Target, a DUF1493 family protein from Nevskiaceae: MLKELKDSALSLAFKAFLNEKFKDYGEVLDCEFDTTANRLSLHALLRGESAPVSAAVERYKIKRDVAGAYIVLHELSSSREWLTRLLNALFAGKRYAVPAAVGALL

Starting binder, a nanobody (VHH) of 123 residues: QVQLVETGGGLVQAGGSLRLSCVASGGDFRTLMMGWFRQAPGKERDFVAGIIAKSGNTYYQDSVKGRFTISRDNAKNTVYLQMNSLKPEDTAVYYCKADVRDYSSPYRIIEVWGRGTLVTVSS

Backbone model:
């Protein structure tokens, strides 16, 4: 699969996953994977806010075992410094199971 | 360093129109999102309109929907705000904002603000 097609398919699948999983907190407006750089970017409209925010996982790693695929988020950033600090405190260095559709494309 | 410069502000009668421009330049960067905010005297700075660079999707404060249109010229790194059917309540300093990935500043997205352009709408 060509990189551009794979990244687009992965972005669509992951956007759908995030919107289902985190629907109570806001809406992901778009999502973009770069599987060469191991980077993920998105824009979201958080519940209660009027303006979207820009955020990214600046580096991730994929780990696999007999149970499935996992993503490890290394560094996060956003357009708001307080949000960048919060995202790193909550998510950096932790490992998360990924959906089968996302895992198949990674 | 990335800089934003707004132009197009001025005095206009109620019901009139203005078009604001904001040019992003300087440094090595990719624009992720651009938008407009405004600050009326004695008020906090409020969101007006935004556009996501890749998708072209737009977002508006409810009070300006149908009257204001945000657009972007990718070739010129410029965002526009077409303001129609202006009301005295639209009087404010209008600020351009961009969320950028600055390639000289690894590990982050940053926000950059323009200096603002004054829009005055008279009765």
């Amino acid at each position: 699969m060509l990189k551009e097609l794979k990244d687009s398919a992965l972005s669509l699948a992951f956007k759908a996953f995030l919107n289902e999983k985190f629907k109570d907190y806001g809406e992901v407006l778009d999502c973009e994977f770069d599987t060469t750089a191991n980077r993920l970017s998105l824009h979201a409209l958080l519940r209660g806010e009027s303006a979207p925010v820009s955020a990214a996982v600046e580096r991730y790693k994929i780990k696999r075992d007999v149970a499935g695929a996992y993503i490890v988020l290394h560094e996060l950033s956003s357009s708001r410094e307080w949000l960048t600090r919060l995202l790193n405190a909550l998510f950096a260095g932790k490992r998360y199971a990924v959906p089968a559709a996302v895992g198949a494309l990674l | 360093q990335v800089q934003l410069v707004e132009t197009g502000g001025g005095l206009v009668q109620a019901g009139g129109s203005l078009r604001l421009s904001c040019v992003a330049s300087g440094g090595d960067f990719r624009t992720l999102m651009m938008g407009w905010f405004r600050q009326a005297p004695g008020k906090e700075r409020d969101f007006v309109a935004g556009i996501i660079a890749k998708s072209g999707n737009t977002y508006y404060q409810d009070s300006v929907k149908g009257r204001f249109t945000i657009s972007r010229d990718n070739a010129k790194n410029t965002v526009y705000l077409q303001m129609n059917s202006l009301k005295p309540e639209d009087t404010a300093v209008y600020y351009c904002k961009a969320d950028v990935r600055d390639y000289s500043s690894p590990y982050r997205i940053i926000e950059v603000w323009g200096r603002g352009t004054l829009v005055t709408v008279s009765s």

Residues are numbered sequentially along each chain, not by an antibody scheme. Nothing here has been measured: every structure and every effect on binding is a prediction.

The site lies mostly on the target's strands and adjoining loops. The binder's Met33 (CDR1) and Phe47 (framework) rest against target Pro52 and nearby residues. In CDR2, Ile52 contacts target Asp30 and His43, Lys54 pairs with Glu32, and Tyr59 lies on Leu29. In CDR3, Asp99 hydrogen-bonds to target Ser54 and Ser79, Ile109 covers Ala55, Ser78 and Ser79, and Arg101 and Glu111 form salt bridges with Glu58 and Arg80, respectively. Each design mutates the binder of the current lead, initially this starting sequence.

Tyr59Arg/Arg101Ser is flagged for a predicted affinity loss. Position 59 leaves target Leu29 for Leu45 and Pro52, putting a charged side chain against nonpolar ones. Ser101 escapes the like charge of target Arg39, but gives up the salt bridge to Glu58 and a hydrogen bond to Ser41. Either mutation could be responsible, and neither is kept.

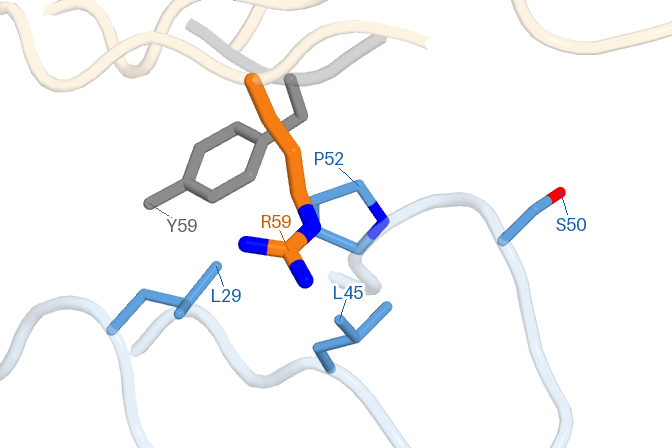
Tyr59Arg near target Leu29, Leu45, Ser50 and Pro52, with the old side chain gray, the new one orange and target residues blue. Here and below, any dashes link polar atoms that lie close in one sampled model; a bond that most other predictions lack is treated as absent in the text.

The modelled interaction between the target and the Arg30Lys variant benefits. Neither side chain at this CDR1 position makes steady contact, so local contacts do not explain the gain. The differences appear in CDR3: Arg108 gains a salt bridge with target Glu75, Tyr107 reaches Thr84, Ile109 reaches Ser77, and Lys97 no longer sits close to the positive Arg80. The effect may be indirect. This design becomes the current lead.

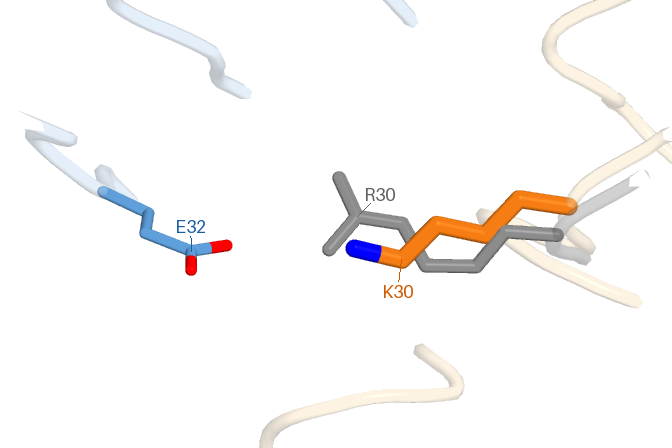
Arg30Lys, shown with target Glu32.

When Pro106Ala/Ile109Val is introduced, the predicted complex is weaker. Position 106 only grazes target Glu75 before and after. Valine, a carbon shorter than isoleucine, holds on to target Ser54 and Ser78 but loses Ala55, Ser77 and Ser79, and binder Tyr107 slips off Thr84. Reduced coverage is a plausible cause, though removing the proline may also loosen CDR3. The lead stands.

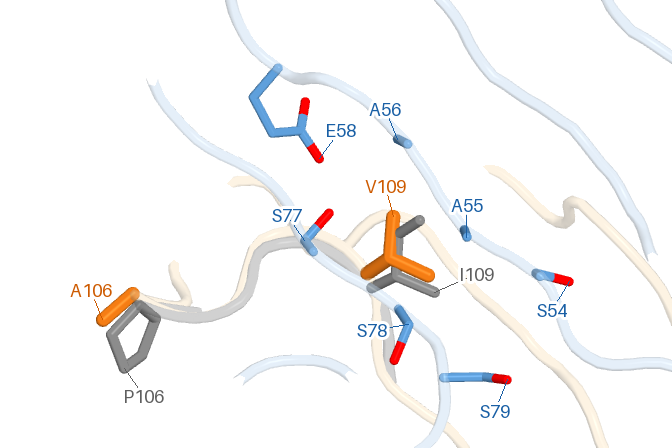
Ile109Val and Pro106Ala, with target Ser54 to Ala56, Glu58 and Ser77 to Ser79.

Variant Leu32His/Arg108Ser, modelled against the target, shows a large loss in affinity. It has no reliable binding pose, so only the old contacts can guide us. In the lead, CDR1's Leu32 just brushes target His43 and Ser54, while Arg108 lies against Glu58 and pairs with Glu75. Serine has neither the reach nor the charge for that role, but the histidine may share the blame. Both are discarded.

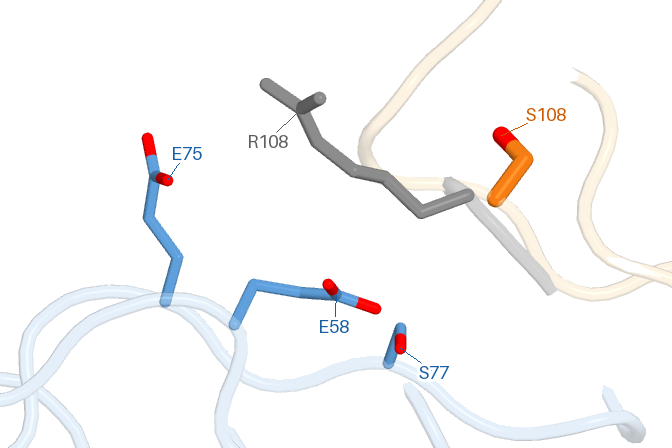
Arg108Ser, with target Glu58, Glu75 and Ser77.

Arg108Phe draws a flag for lower predicted affinity. The ring still rests on target Glu58, but the salt bridge to Glu75 is gone, as are the contacts of binder Tyr107 with Thr84 and Ile109 with Ser77. This single mutation suggests that bulk cannot replace positive charge beside these glutamates. Arg108 stays.

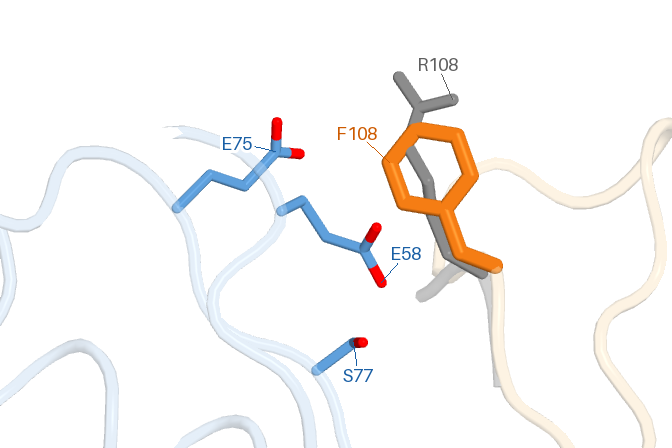
Arg108Phe, with target Glu58, Glu75 and Ser77.

The target's computed interaction with the Lys54Arg/Tyr107Lys variant improves. Lys54 pairs only with target Glu32, whereas arginine, with its broad guanidinium group, bridges to Asp30 as well. Position 107 looks less favorable: it loses a backbone hydrogen bond to target Ser77 and packing on Glu81 and Thr84, and brings a positive charge near Arg39. The added salt bridge is the likelier source of the gain, though the mutations are not tested apart. Both enter the current lead.

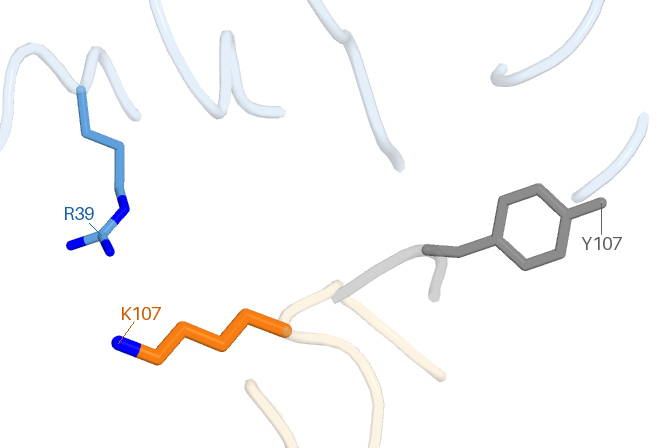
Tyr107Lys near target Arg39, with the old binder laid onto the new pose.

With Ile109Ser, the complex is predicted to be much weaker. Isoleucine covers target Ser54, Ala55, Ser78 and Ser79, while serine only skims Ser77 to Ser79. Binder Met33 also loses contact with target Val53. As the valine variant hinted, these small target residues seem to need a sizeable nonpolar side chain lying across them, even though most are serines. Ile109 is retained.

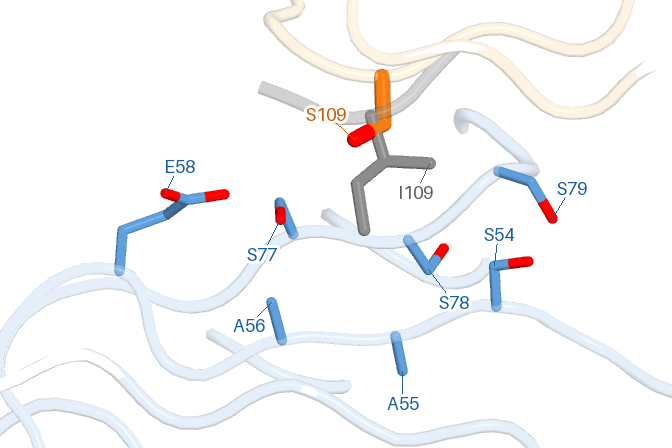
Ile109Ser, with target Ser54 to Ala56, Glu58 and Ser77 to Ser79.

Met33Thr/Arg54Tyr brings a large loss in computed affinity, and no dependable pose emerges. The lead's Met33 lies on target Pro52 and Val53, which the shorter threonine may not reach. Uncharged tyrosine cannot reproduce Arg54's salt bridges with target Asp30 and Glu32. The two effects cannot be separated, and the lead is unchanged.

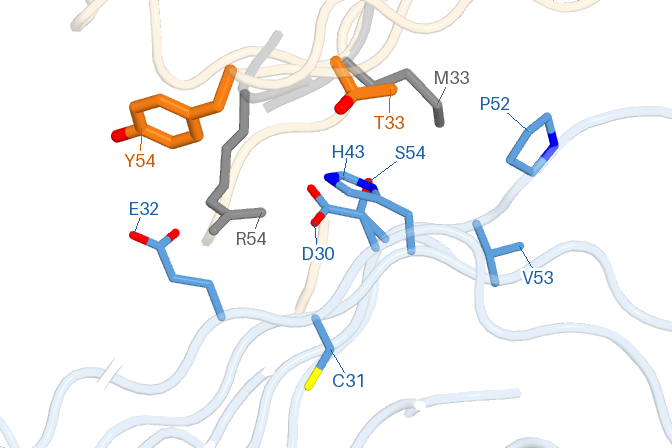
Arg54Tyr and Met33Thr laid onto the earlier design's pose, with target Asp30 to Glu32, His43 and Pro52 to Ser54.

The flag on Ser55Thr/Tyr59Val is a predicted affinity gain. Threonine's extra methyl group turns a glancing contact with target Asp30 into packing. Val59 keeps the contact with target Pro52 and lets go of Leu29, whose backbone now hydrogen-bonds to binder Asn57. Binder Phe47 also packs against Pro52. CDR2 may be settling more snugly, though neither mutation can be credited alone. This is the new current lead.

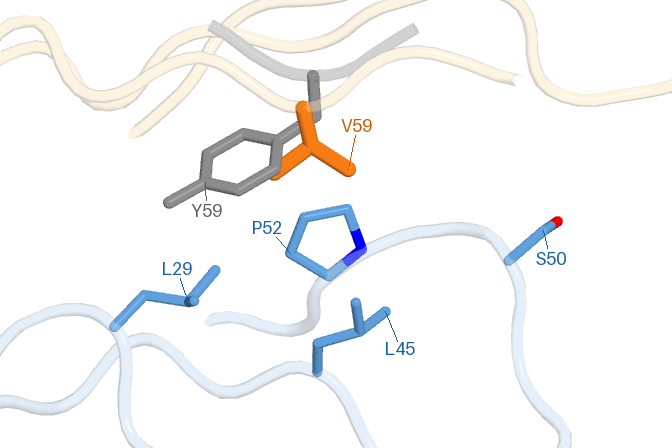
Tyr59Val, with target Leu29, Leu45, Ser50 and Pro52.

The predicted interaction suffers in the Leu32Gln/Lys107Thr variant. Position 32 stays in faint contact with target His43 and Ser54. Position 107 remains marginal, brushing target Glu58 and Ser77 instead of Ser77 and Glu81, and binder Glu111 even gains packing on Ser79. These contacts do not account for the loss. The pair is dropped.

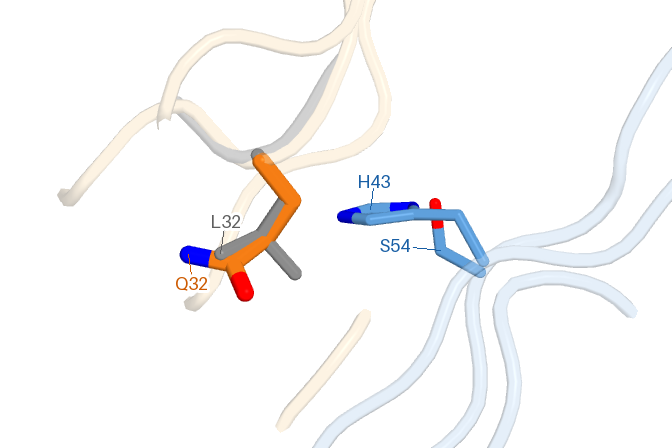
Leu32Gln, with target His43 and Ser54.

When Met33Ala/Ile52Thr is introduced, the modelled complex is far weaker, with no convincing pose. Both mutations shrink nonpolar side chains: Met33 on target Pro52 and Val53, and Ile52 on Leu29, Asp30 and His43. Together they probably remove too much packing surface, so the lead keeps both residues.

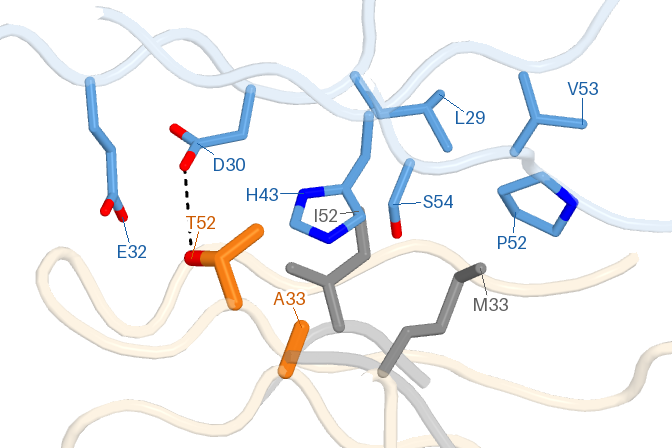
Ile52Thr and Met33Ala, with target Leu29, Asp30, Glu32, His43 and Pro52 to Ser54.

Variant Arg54Leu shows a large loss in predicted affinity. Leucine still leans on target Glu32, but forfeits the salt bridges to Asp30 and Glu32 and a hydrogen bond to the Cys31 backbone. A new backbone hydrogen bond from binder Leu32 to target His43 does not compensate. Here position 54 is isolated, and the result argues that this acidic patch needs a positive, hydrogen-bonding partner. Arg54 stays.

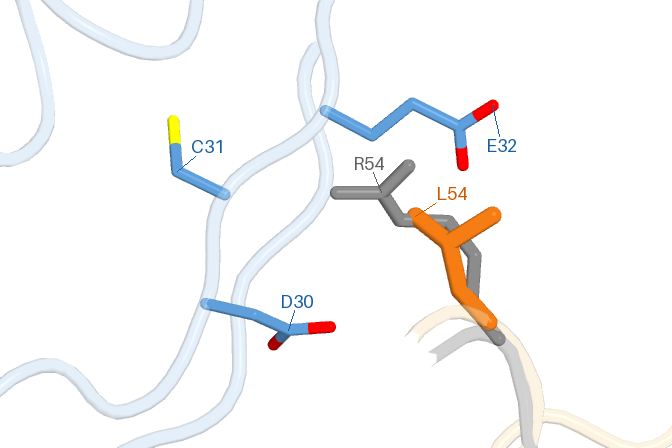
Arg54Leu, with target Asp30, Cys31 and Glu32.

Leu32Tyr/Asp99Ser is flagged for a steep predicted drop in affinity, and its pose is unresolved. Asp99 hydrogen-bonds to target Ser54 and Ser79, and a shorter, neutral serine may be unable to engage both. Tyrosine could also crowd the space where Leu32 lightly meets target His43 and Ser54. Neither mutation is adopted.

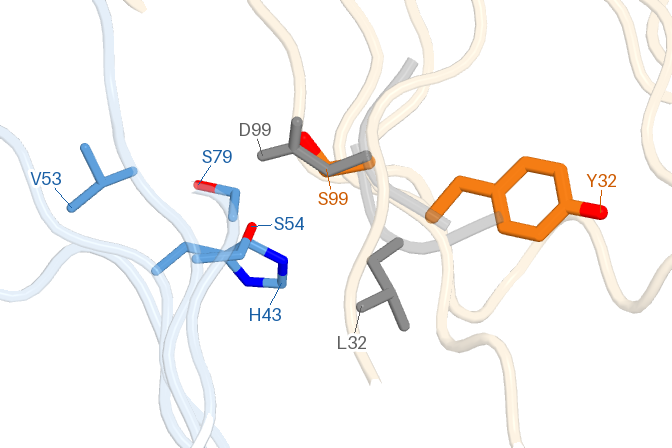
Asp99Ser and Leu32Tyr, with target His43, Val53, Ser54 and Ser79.

The computed interaction with the Leu32Pro/Asp99Leu variant suffers badly, again without a trustworthy pose. Leucine is about the size of aspartate, but its side chain cannot hydrogen-bond to the target's serines, and proline may distort CDR1. Because both Asp99 replacements come with a Leu32 mutation, the case for aspartate remains an inference. The lead stands.

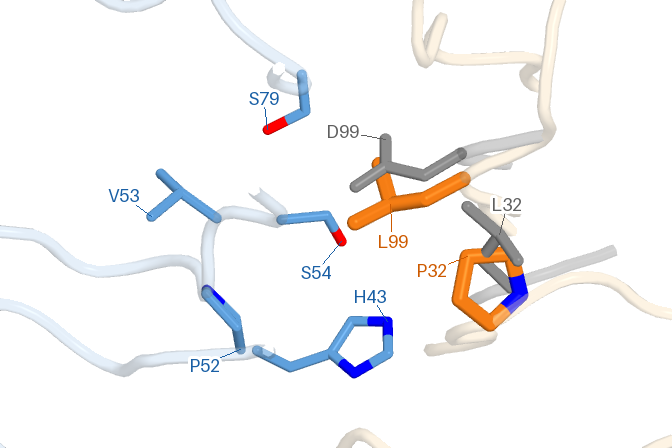
Asp99Leu and Leu32Pro, with target His43, Pro52 to Ser54 and Ser79.

With Ile52His/Glu111Thr, the predicted complex is much weaker and cannot be placed reliably. In the lead, Glu111 only grazes target Ser79 and Arg80, whereas Ile52 fits against Leu29, Asp30 and His43. That makes the flat, polar histidine the stronger suspect, without clearing the threonine. Both are set aside.

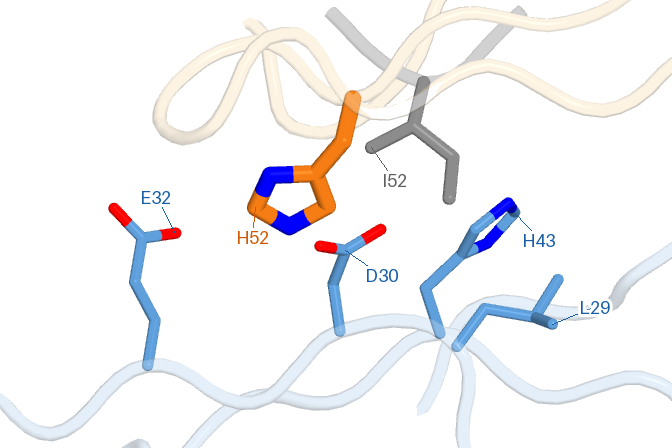
Ile52His, with target Leu29, Asp30, Glu32 and His43.

Variant Leu32His/Ile109Ser gives a large loss in modelled affinity and no credible pose. Serine at 109 is already very costly alone, so losing the packing on target Ala55, Ser78 and Ser79 could suffice. We learn little about the histidine, and the lead is unchanged.

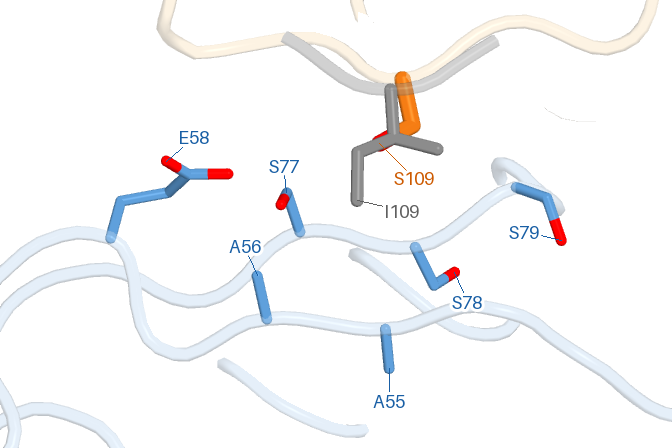
Ile109Ser laid onto the earlier design's pose, with target Ala55, Ala56, Glu58 and Ser77 to Ser79.

The best design overall carries Arg30Lys/Lys54Arg/Ser55Thr/Tyr59Val/Tyr107Lys. It is predicted to bind far better than the start, and its interface is modelled with confidence.

Final sequence: QVQLVETGGGLVQAGGSLRLSCVASGGDFKTLMMGWFRQAPGKERDFVAGIIARTGNTVYQDSVKGRFTISRDNAKNTVYLQMNSLKPEDTAVYYCKADVRDYSSPKRIIEVWGRGTLVTVSS

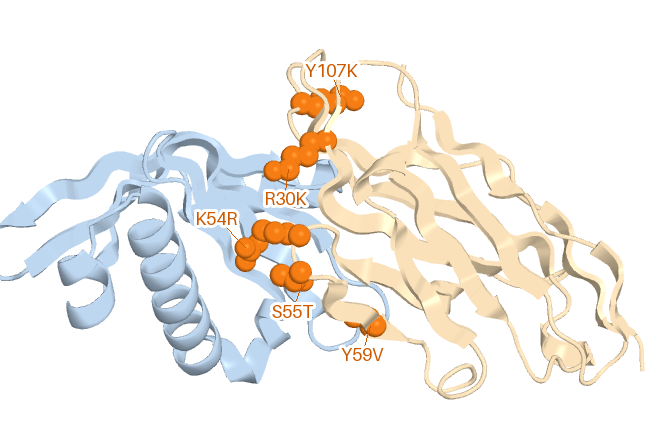
The final complex, with the target pale blue, the binder pale orange and side chains that differ from the start as orange spheres.

The predictions favor a binder that meets this target's acidic patches with positive charge and covers the surface between them. Single mutations give the clearest evidence: binder position 54 prefers arginine facing target Asp30 and Glu32, position 108 arginine beside Glu58 and Glu75, and position 109 a full-sized nonpolar residue such as isoleucine over Ala55, Ser78 and Ser79.

Paired mutations give softer support for nonpolar Met33 on target Pro52 and Val53, Ile52 against Leu29, Asp30 and His43, Asp99 hydrogen-bonding to Ser54 and Ser79, and Arg101 paired with Glu58. Compact Thr55 and Val59 are favored together. The binder's framework Phe37 and Phe47 also cover the target loop around Ala51, though neither is tested.

The models argue against neutralizing the interface arginines, shrinking the nonpolar side chains at 33, 52 and 109, or removing the carboxylate at 99. Leu32 is best left alone too: it makes little contact and is never mutated by itself, but every design that replaces it is predicted to bind less well.